The target was azurin, a small bacterial copper protein that carries electrons. The binder was an antibody Fv, a heavy variable domain (H:) paired with a light one (L:). Binder residues carry the prefix H: or L:, and residues without a prefix belong to azurin. Positions are counted sequentially along each chain. Structures and outcomes alike were computed, with a model predicting each complex and judging how well it should bind; nothing was measured.

Azurin sequence: MQYDNNELTAPATCKEITVTLHHTGKLAKEAMGHNWVLVNTPDVAAVANAGMAAGLASNYVAAGDKRVLAATKVVGGGESTSVTFSTAALKKGGSYAYLCTFPGHYALMHGTFKFE

Starting design: VH: DVQLQESGPSLVKPSQTLSLTCSVTGDSIAFQFWSWIRKFPGNRLEYMGFVLYAEITGYNPSLKSRISITRDTSKNQYYLDLNSVTTEDTATYYCANLGDDYWGQGTLVTVSA VL: DIVLTQSPATLSVTPGNSVSLSCRASQSVHLFLHWYQQKSHESPRLLIKYASTRFSGIPSRFSGSGSGTDFTLSINSVETEDFGMYFCQQDSKQNRTFGGGTKLEIK

A model of the two together, with the target as the first chain:
């Protein structure tokens, strides 16, 4: 249970970014779901905790959470999902992190997103 | 209010297994990750590992061959087993939820013949 | 493993003076660096998360700075209750590690 990388980079010249998440495990999304959620780095734990309370039906992301910059849905083993998001709210050189908000997963599933 | 409390023996002989219990009140251990940390004489802290749902664990590589962290959600407790202890394992052991900064009071375990 | 080296090991200070404590990581931890205080006979408590964000209830005389490999905890006008151990801790990688600690003691 972990992302393949702990760092992702996108050029600051990009206007849109697509992130594709492949769940290479075998368990259903109810038992071992994964998503990809982009936040400002200080917000990692707070977004994870709010997502846990929001539940699977909300893809473990609280509705209207302003701290969430982009999010995929939750997928189970063998599934894939993508999110395409605008970079308008990102700053070159800003401090961004990504995490899985499935309950408890951010302990192992987080990384740095560089917008350079 | 969330409280964590360590319990177990204060004295363990070399080569035995050190077994500790963390009792949690005020929140369910079914959620988030739950850690063990120890403080050696001389005030050095060492992260030992964690457990989360589906008994998923992450262990400090230096302890991987000797450590087991488990839980019992029906008792709202999680556990540390450290096998084959030596005097170098003498430390104060803490259970903790690092995400929300909840710590037990710590329990001193002395490993001595 | 990411090694966190704290310096100095011991820092003697007269109350009212300001101090800075250093934490250096063996490789970049970005902003995934946290500061804990542990006083005698107490459990550790979180002071600063993500390099510079004070945890709830922490006095404003505590501040953190840095990114990547070099981090600083500053205490402006040290008070008598501030004496004790200070640890940095990283969670940039799966294996969380602590620094060796700095003991803050009365001069």
């Amino acid at each position: 249970m972990q992302y393949d990388n702990n760092e992702l980079t996108a050029p600051a010249t990009c206007k849109e970014i697509t992130v594709t998440l492949h769940h290479t495990g075998k368990l259903a999304k109810e038992a071992m779901g994964h998503n990809w959620v982009l936040v400002n780095t200080p917000d990692v734990a707070a977004v994870a905790n709010a997502g846990m309370a929001a539940g699977l039906a909300s893809n473990y992301v609280a509705a209207g959470d302003k701290r969430v910059l982009a999010a995929t849905k939750v997928v189970g083993g063998g599934e894939s999902t993508s999110v395409t998001f605008s970079t308008a709210a990102l700053k070159k050189g800003g401090s961004y992190a990504y995490l899985c908000t499935f309950p408890g997963h951010y302990a192992l599933m987080h990384g740095t997103f560089k917008f350079e | 209010d969330v409280q964590l409390q360590e319990s177990g023996p204060s004295l363990v002989k070399p080569s035995q297994t050190l077994s500790l219990t963390c009792s949690v009140t005020g929140d369910s251990i079914a959620f988030q990750f739950w850690s063990w940390i120890r403080k050696f004489p001389g005030n050095r802290l060492e992260y030992m590992g964690f457990v989360l749902y589906a008994e998923i664990t992450g262990y400090n590589p230096s302890l991987k061959s000797r450590i087991s962290i488990t839980r019992d959600t029906s008792k709202n407790q999680y556990y540390l087993d450290l096998n084959s202890v030596t005097t170098e394992d003498t430390a104060t052991y803490y259970c903790a939820n690092l995400g929300d900064d909840y710590w037990g009071q710590g329990t001193l375990v002395t490993v001595s013949a | 493993d990411i090694v966190l080296t704290q310096s100095p090991a011991t820092l003697s200070v007269t109350p009212g003076n300001s101090v800075s404590l250093s934490c250096r990581a063996s490789q970049s931890v970005h902003l995934f660096l946290h500061w804990y205080q542990q006083k005698s006979h107490e459990s550790p408590r979180l002071l600063i998360k993500y390099a510079s964000t004070r945890f709830s209830g922490i006095p404003s005389r505590f501040s953190g700075s840095g990114s990547g490999t070099d981090f600083t905890l500053s205490i402006n006008s040290v008070e008598t209750e501030d004496f004790g151990m200070y640890f940095c801790q990283q969670d940039s990688k799966q294996n969380r590690t602590f620094g060796g600690g700095t003991k803050l003691e009365i001069k």

The model did not place the starting design reliably on azurin, so no contact could be assigned to any of its residues. Each trial below made two mutations in the current lead, the best-predicted design up to that point, and was compared with it.

Trial 1: H:Y53L/L:Y50M

Two tyrosines were replaced, one in CDR-H2 and one in CDR-L2. Both mutations exchanged an aromatic ring and its hydroxyl for a flexible, greasy chain. With the starting design unplaced, neither tyrosine had a dependable contact to describe.

The pair came out behind in the prediction, and the starting design remained the current lead. The variant was not placed reliably either, so the contacts offer no explanation.

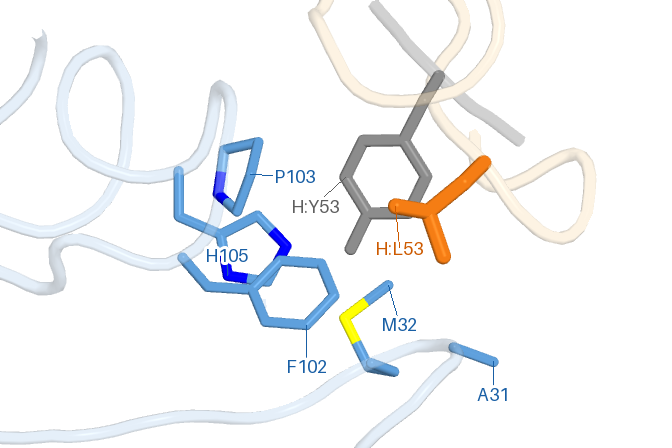
Close-up of H:Y53L, with the old side chain in gray, the new one in orange and azurin residues A31, M32, F102, P103 and H105 in blue. The close-ups each come from a single predicted structure, whose polar contacts are dashed; the description keeps to bonds found in a majority of the models.

Trial 2: L:F32L/L:D91K

Both mutations fell in the light chain. L:F32L, in CDR-L1, replaced an aromatic ring with a smaller aliphatic side chain, and L:D91K, in CDR-L3, turned a negative charge into a positive one. Neither original residue had a trustworthy contact.

In the prediction this variant also came out behind, and the starting design was kept. Its position on azurin stayed uncertain, which leaves the cause open.

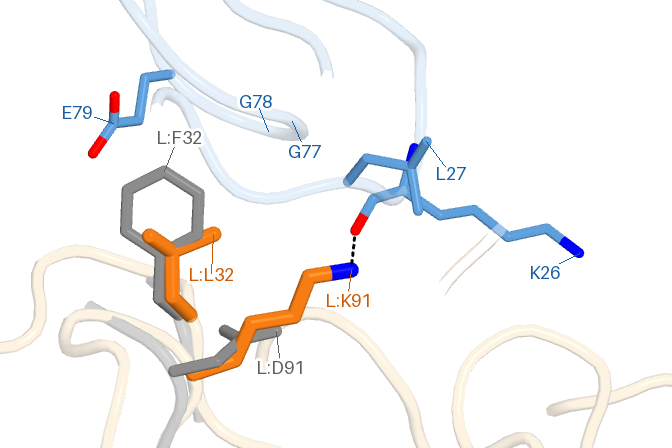
Close-up of L:F32L and L:D91K, with the old binder laid onto the new pose, near azurin residues K26, L27, G77, G78 and E79.

Trial 3: H:F33Y/H:F50P

Here two heavy-chain phenylalanines changed. H:F33Y, in CDR-H1, added a hydroxyl to the ring, while H:F50P, in CDR-H2, replaced a large aromatic side chain with compact, rigid proline. Again, the old residues had no established partners on azurin.

The prediction put the variant behind, so the starting design was still the one carried forward. No dependable interface formed, and the result cannot be traced to particular contacts.

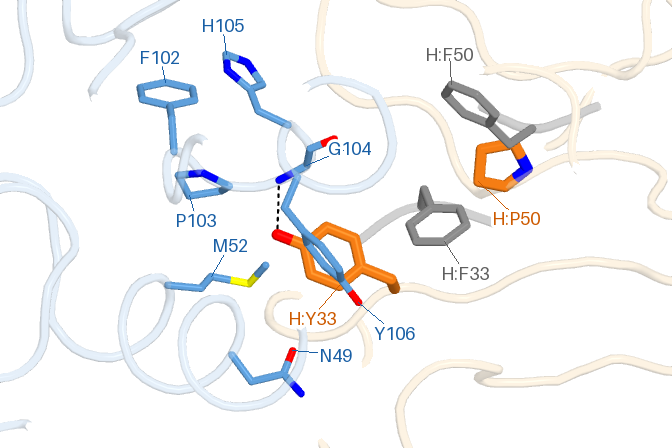
Close-up of H:F33Y and H:F50P near azurin residues N49, M52, F102, P103, G104, H105 and Y106.

Trial 4: H:D100N/L:L31Q

H:D100N, in CDR-H3, removed a negative charge while keeping a side chain of similar size. L:L31Q, in CDR-L1, exchanged a greasy side chain for a polar one. Neither old residue had a reliable contact.

This variant came out far ahead in the prediction and became the current lead. The model now placed the antibody with confidence. L:Q31 hydrogen-bonded to T41 and T112, and to the backbone of Y96, while also packing against T41. H:N100 made only marginal contact with N49. Glutamine can form side-chain hydrogen bonds that leucine cannot, which probably helped, but the two mutations were not tested apart.

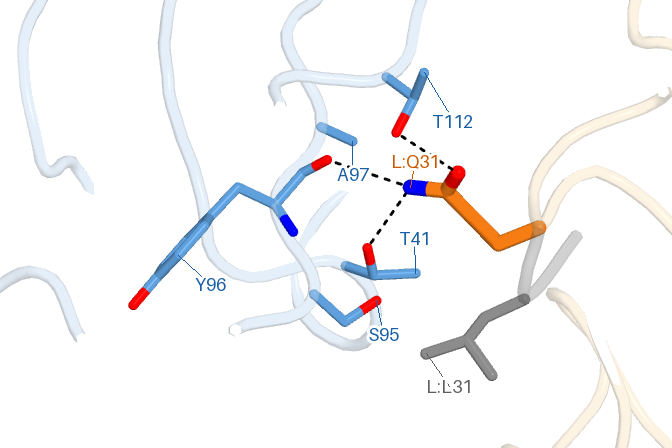
Close-up of L:L31Q near azurin residues T41, S95, Y96, A97 and T112.

Trial 5: L:H30R/L:K93F

L:H30, in CDR-L1, hydrogen-bonded to N6 and packed against E7 and T112; arginine made it longer and firmly positive. L:K93, in CDR-L3, only grazed N6, and phenylalanine replaced its charge with an aromatic ring.

The variant came out behind, and the trial 4 design stayed in front. L:R30 hydrogen-bonded to N6 and T112 and packed against both, but no longer packed against E7. L:F93 touched N6 as lightly as the lysine had. Elsewhere, H:Q32 gained packing on M52, H:N100 a hydrogen bond to N49, and L:F32 packing on A97. Against that, H:F33 lost L108, L:F32 lost T112, and L:S92 lost its hydrogen bond to N6. These losses may have outweighed the gains, though the contacts do not show which mutation was responsible.

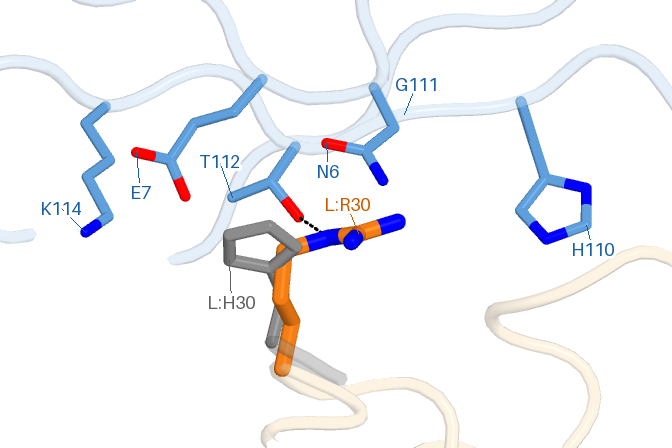
Close-up of L:H30R near azurin residues N6, E7, H110, G111, T112 and K114.

Trial 6: H:F31N/L:Q94R

H:F31, in CDR-H1, packed against P103; asparagine offered a smaller, polar side chain. L:Q94, in CDR-L3, hydrogen-bonded to Q2, and arginine brought length and a positive charge.

Ahead in the prediction, this design became the current lead. H:N31 still packed against P103, so the large ring was not needed for that contact. L:R94 gave up the bond to Q2 for slight contact with M1 and L108, and L:S92 lost its hydrogen bond to N6. On contacts alone the improvement is not explained, and it cannot be assigned to either mutation.

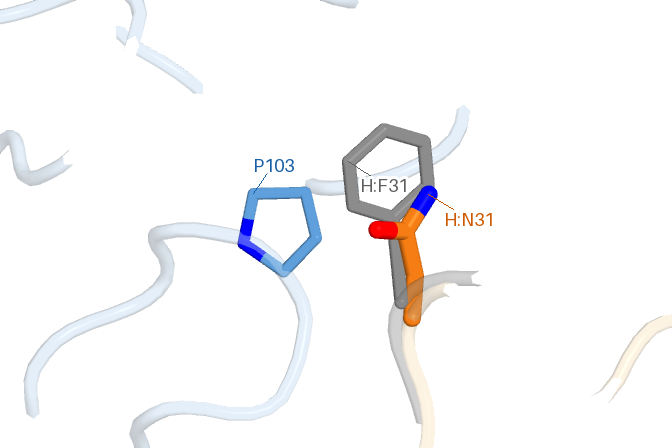
Close-up of H:F31N near azurin residue P103.

Trial 7: H:L52A/L:R94W

H:L52, in CDR-H2, packed against M1 and G104; alanine cut it back to a single methyl group. L:R94 had its slight contact with M1 and L108, and tryptophan replaced the charged chain with a bulky aromatic one.

The result came out far behind, and the trial 6 design was retained. The model no longer placed the antibody reliably, so neither new residue had a contact to report. Alanine is probably too small to replace leucine's packing, but the tryptophan may have contributed as well.

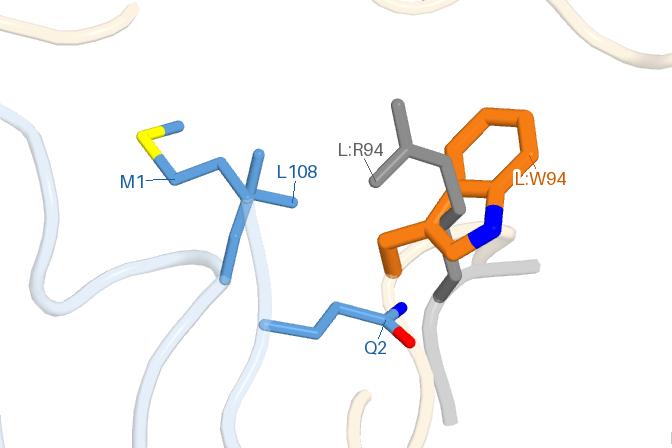
Close-up of L:R94W near azurin residues M1, Q2 and L108.

Trial 8: H:I56Y/L:R96K

H:I56, in CDR-H2, packed against M1 and M32, and tyrosine enlarged it with an aromatic ring. L:R96, in CDR-L3, hydrogen-bonded to the backbone of A107; lysine kept the positive charge on a different end group.

This pair came out behind, leaving the current lead unchanged. Yet H:Y56 packed against the same two methionines, L:K96 kept the hydrogen bond to A107, and H:Y53 gained one to the backbone of P103. The listed contacts therefore do not explain the loss.

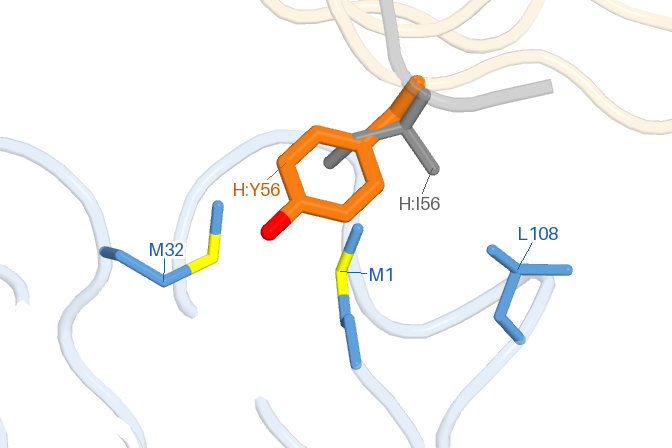
Close-up of H:I56Y near azurin residues M1, M32 and L108.

Trial 9: H:L52I/L:S92N

H:L52 was changed again, this time to isoleucine, equally greasy but branched differently. L:S92, in CDR-L3, lightly touched N6 and H110, and asparagine gave it a larger polar side chain.

The variant came out behind, so the trial 6 design was kept. H:I52 held on to G104 but lost M1, while L:N92 gained a hydrogen bond to N6. H:N31 and H:Q32 both gained packing on M52, and H:N100 a hydrogen bond to N49; H:F33 lost L108, and L:H30 lost its hydrogen bond to N6. Extra polar contacts evidently did not compensate, perhaps because greasy packing on M1 and L108 had been given up.

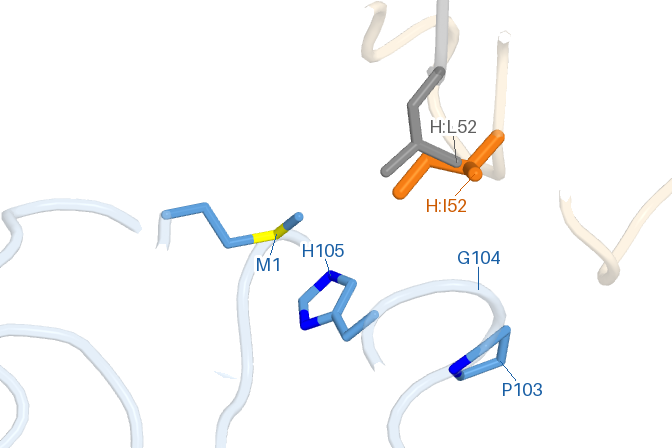
Close-up of H:L52I near azurin residues M1, P103, G104 and H105.

Trial 10: H:Y53L/L:Y50K

The first of these mutations had been tried on the starting design, but now the tyrosine had known partners. H:Y53 packed against M32, F102 and H105 and hydrogen-bonded to H105. L:Y50 packed against T41 and V44, and lysine replaced its ring with a charged chain.

The variant came out far behind, with no change of lead. The reliable placement was lost, and with it any contact for the new residues. Lysine's charge is probably a poor match for V44, and leucine cannot replace tyrosine's hydrogen bond, but the trial does not separate the two effects.

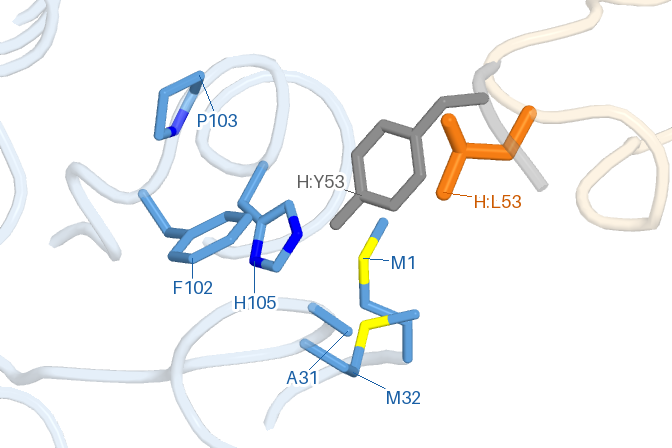
Close-up of H:Y53L, with the variant laid onto the earlier design's pose, near azurin residues M1, A31, M32, F102, P103 and H105.

Trial 11: L:R94T/L:R96D

Both arginines of CDR-L3 were replaced. L:R94 made slight contact with M1 and L108, and threonine shortened it and removed its charge. L:R96 hydrogen-bonded to the backbone of A107, and aspartate was shorter and oppositely charged.

Far behind in the prediction, the pair was not carried forward. L:T94 formed a hydrogen bond to Q2, but L:D96 had no lasting contact with azurin. Loss of the bond to A107 is a likely contributor, since aspartate is both shorter and negative.

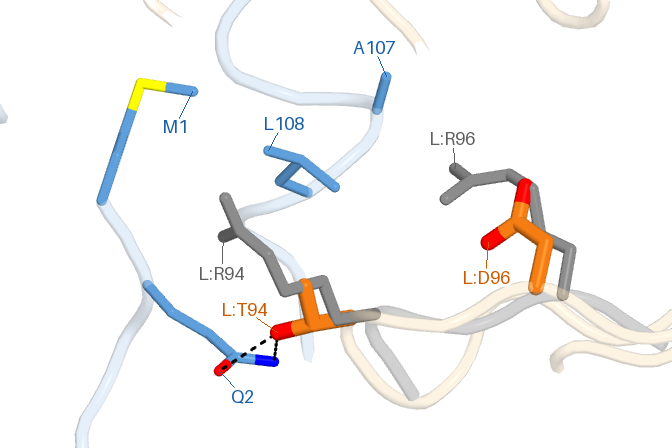
Close-up of L:R94T and L:R96D near azurin residues M1, Q2, A107 and L108.

Trial 12: L:F32E/L:S92W

L:F32, in CDR-L1, packed against A97, H110, G111 and T112, and glutamate replaced the ring with a negative charge. L:S92 lightly touched N6 and H110, and tryptophan made this small residue very large.

The prediction placed this variant far behind, and the current lead held. No reliable placement remained. A charged side chain is a poor substitute for an aromatic one in packing, which may account for part of the loss; the bulk at L:92 may account for some too.

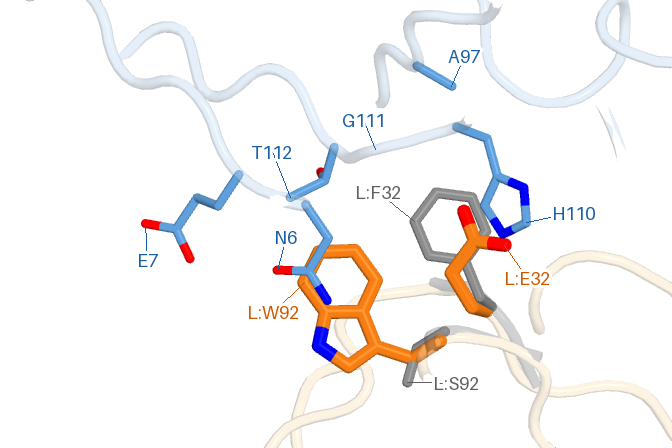
Close-up of L:F32E and L:S92W, with the variant laid onto the earlier design's pose, near azurin residues N6, E7, A97, H110, G111 and T112.

Trial 13: H:N31T/L:Y50N

H:N31 packed against P103, and threonine was a slightly smaller, branched replacement. L:Y50 packed against T41 and V44, and asparagine substituted a short polar side chain for its ring.

This variant, too, came out far behind, so the trial 6 design was retained. H:T31 had no lasting contact, L:N50 kept T41 but lost V44, and H:L52 no longer packed against G104. Asparagine is probably too small and polar to replace the tyrosine beside V44, though the change at H:31 also cost contacts.

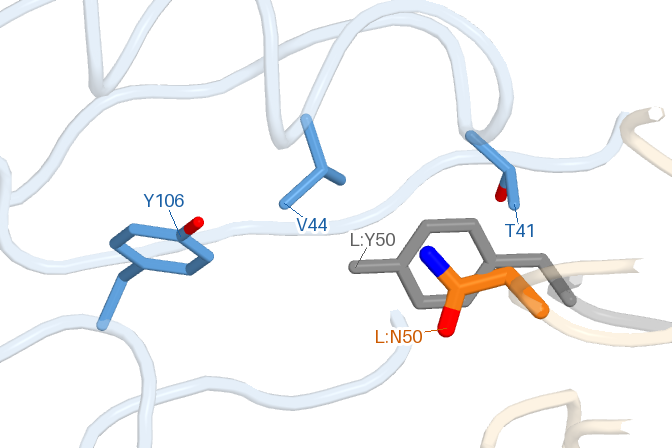
Close-up of L:Y50N near azurin residues T41, V44 and Y106.

Trial 14: H:Y53R/L:F32W

H:Y53 packed against M32, F102 and H105 and hydrogen-bonded to H105; arginine replaced its ring with a long, positive chain. L:F32 packed against A97, H110, G111 and T112, and tryptophan offered a larger aromatic surface that can also hydrogen-bond.

The pair came out ahead and became the current lead. H:R53 packed only against F102, a narrower contact than before. L:W32 packed against V44, A97, H110 and G111 and hydrogen-bonded to T112. L:Q31 gained packing on T112, L:H30 exchanged its hydrogen bond to N6 for one to E7, and H:L52 lost M1. The larger aromatic side chain at L:32 is the likelier source of the gain, although the mutations were made together.

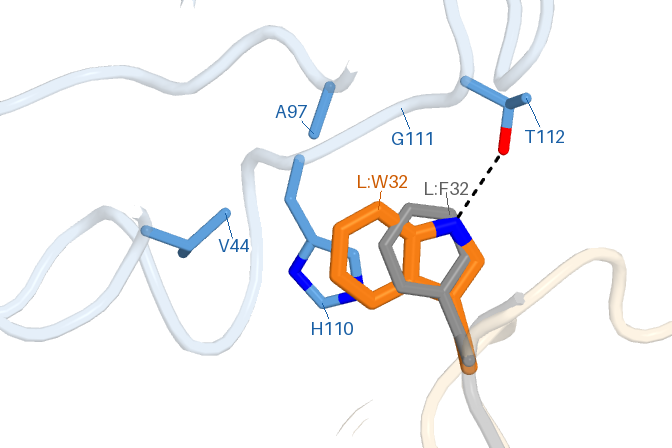
Close-up of L:F32W near azurin residues V44, A97, H110, G111 and T112.

Trial 15: H:R53Y/L:H30N

H:R53, packed against F102, was returned to tyrosine. L:H30 hydrogen-bonded to E7 and packed against T112, and asparagine replaced its ring with a smaller polar group.

The prediction found the two designs about level, and the trial 14 design was kept. H:Y53 packed against M32 and H105 and hydrogen-bonded to the backbone of P103. L:N30 bonded to both E7 and T112 and still packed against T112, while the backbone of L:S92 gained a hydrogen bond to N6. These added contacts brought no clear predicted benefit.

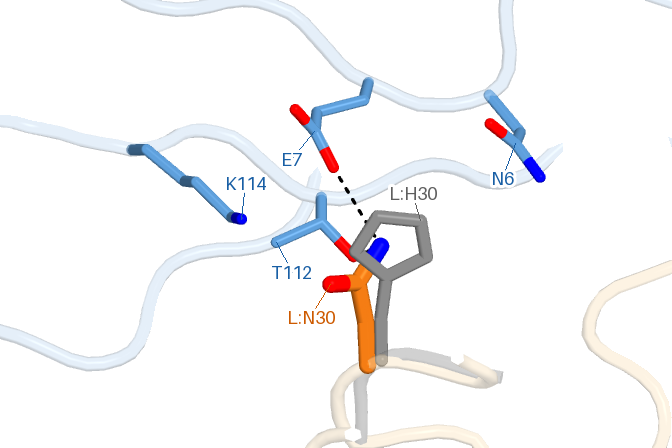
Close-up of L:H30N near azurin residues N6, E7, T112 and K114.

Final design

The best-predicted design was that of trial 14, carrying H:F31N, H:Y53R, H:D100N, L:L31Q, L:F32W and L:Q94R. It came out far ahead of the starting design, with a confidently modelled interface.

Final sequence: VH: DVQLQESGPSLVKPSQTLSLTCSVTGDSIANQFWSWIRKFPGNRLEYMGFVLRAEITGYNPSLKSRISITRDTSKNQYYLDLNSVTTEDTATYYCANLGNDYWGQGTLVTVSA VL: DIVLTQSPATLSVTPGNSVSLSCRASQSVHQWLHWYQQKSHESPRLLIKYASTRFSGIPSRFSGSGSGTDFTLSINSVETEDFGMYFCQQDSKRNRTFGGGTKLEIK

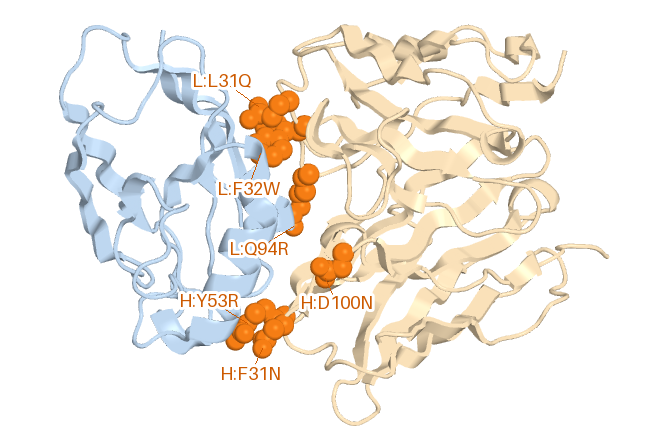
The whole final complex, with azurin in pale blue, the binder in pale orange and the side chains that differ from the start as orange spheres.

What azurin wants from a binder

The predictions favor a light chain that combines polar and aromatic contacts. Glutamine at L:31 suits T41, T112 and the backbone of Y96. At L:32 a large aromatic side chain fits best beside V44, A97, H110 and G111; leucine and glutamate both belonged to losing pairs. Tyrosine at L:50 should stay against T41 and V44, since methionine, lysine and asparagine all appeared in variants that fell behind. Arginine at L:96 is favored for the backbone of A107: aspartate lost that bond, and lysine kept it without matching the lead. Position L:30 is more tolerant, with histidine and asparagine about equal.

On the heavy chain, the predictions favor greasy side chains facing M1, M32, G104 and L108: phenylalanine at H:33 and H:50, leucine at H:52 and isoleucine at H:56. Asparagine at H:31 suits P103 better than threonine appeared to. H:53 accepts tyrosine or arginine, whereas leucine was in a losing pair both times.

What to avoid is trimming H:52, putting a negative charge at L:32 or L:96, or placing tryptophan at L:92 or L:94. Because every trial changed two residues, these remain predicted tendencies, not separately proven effects.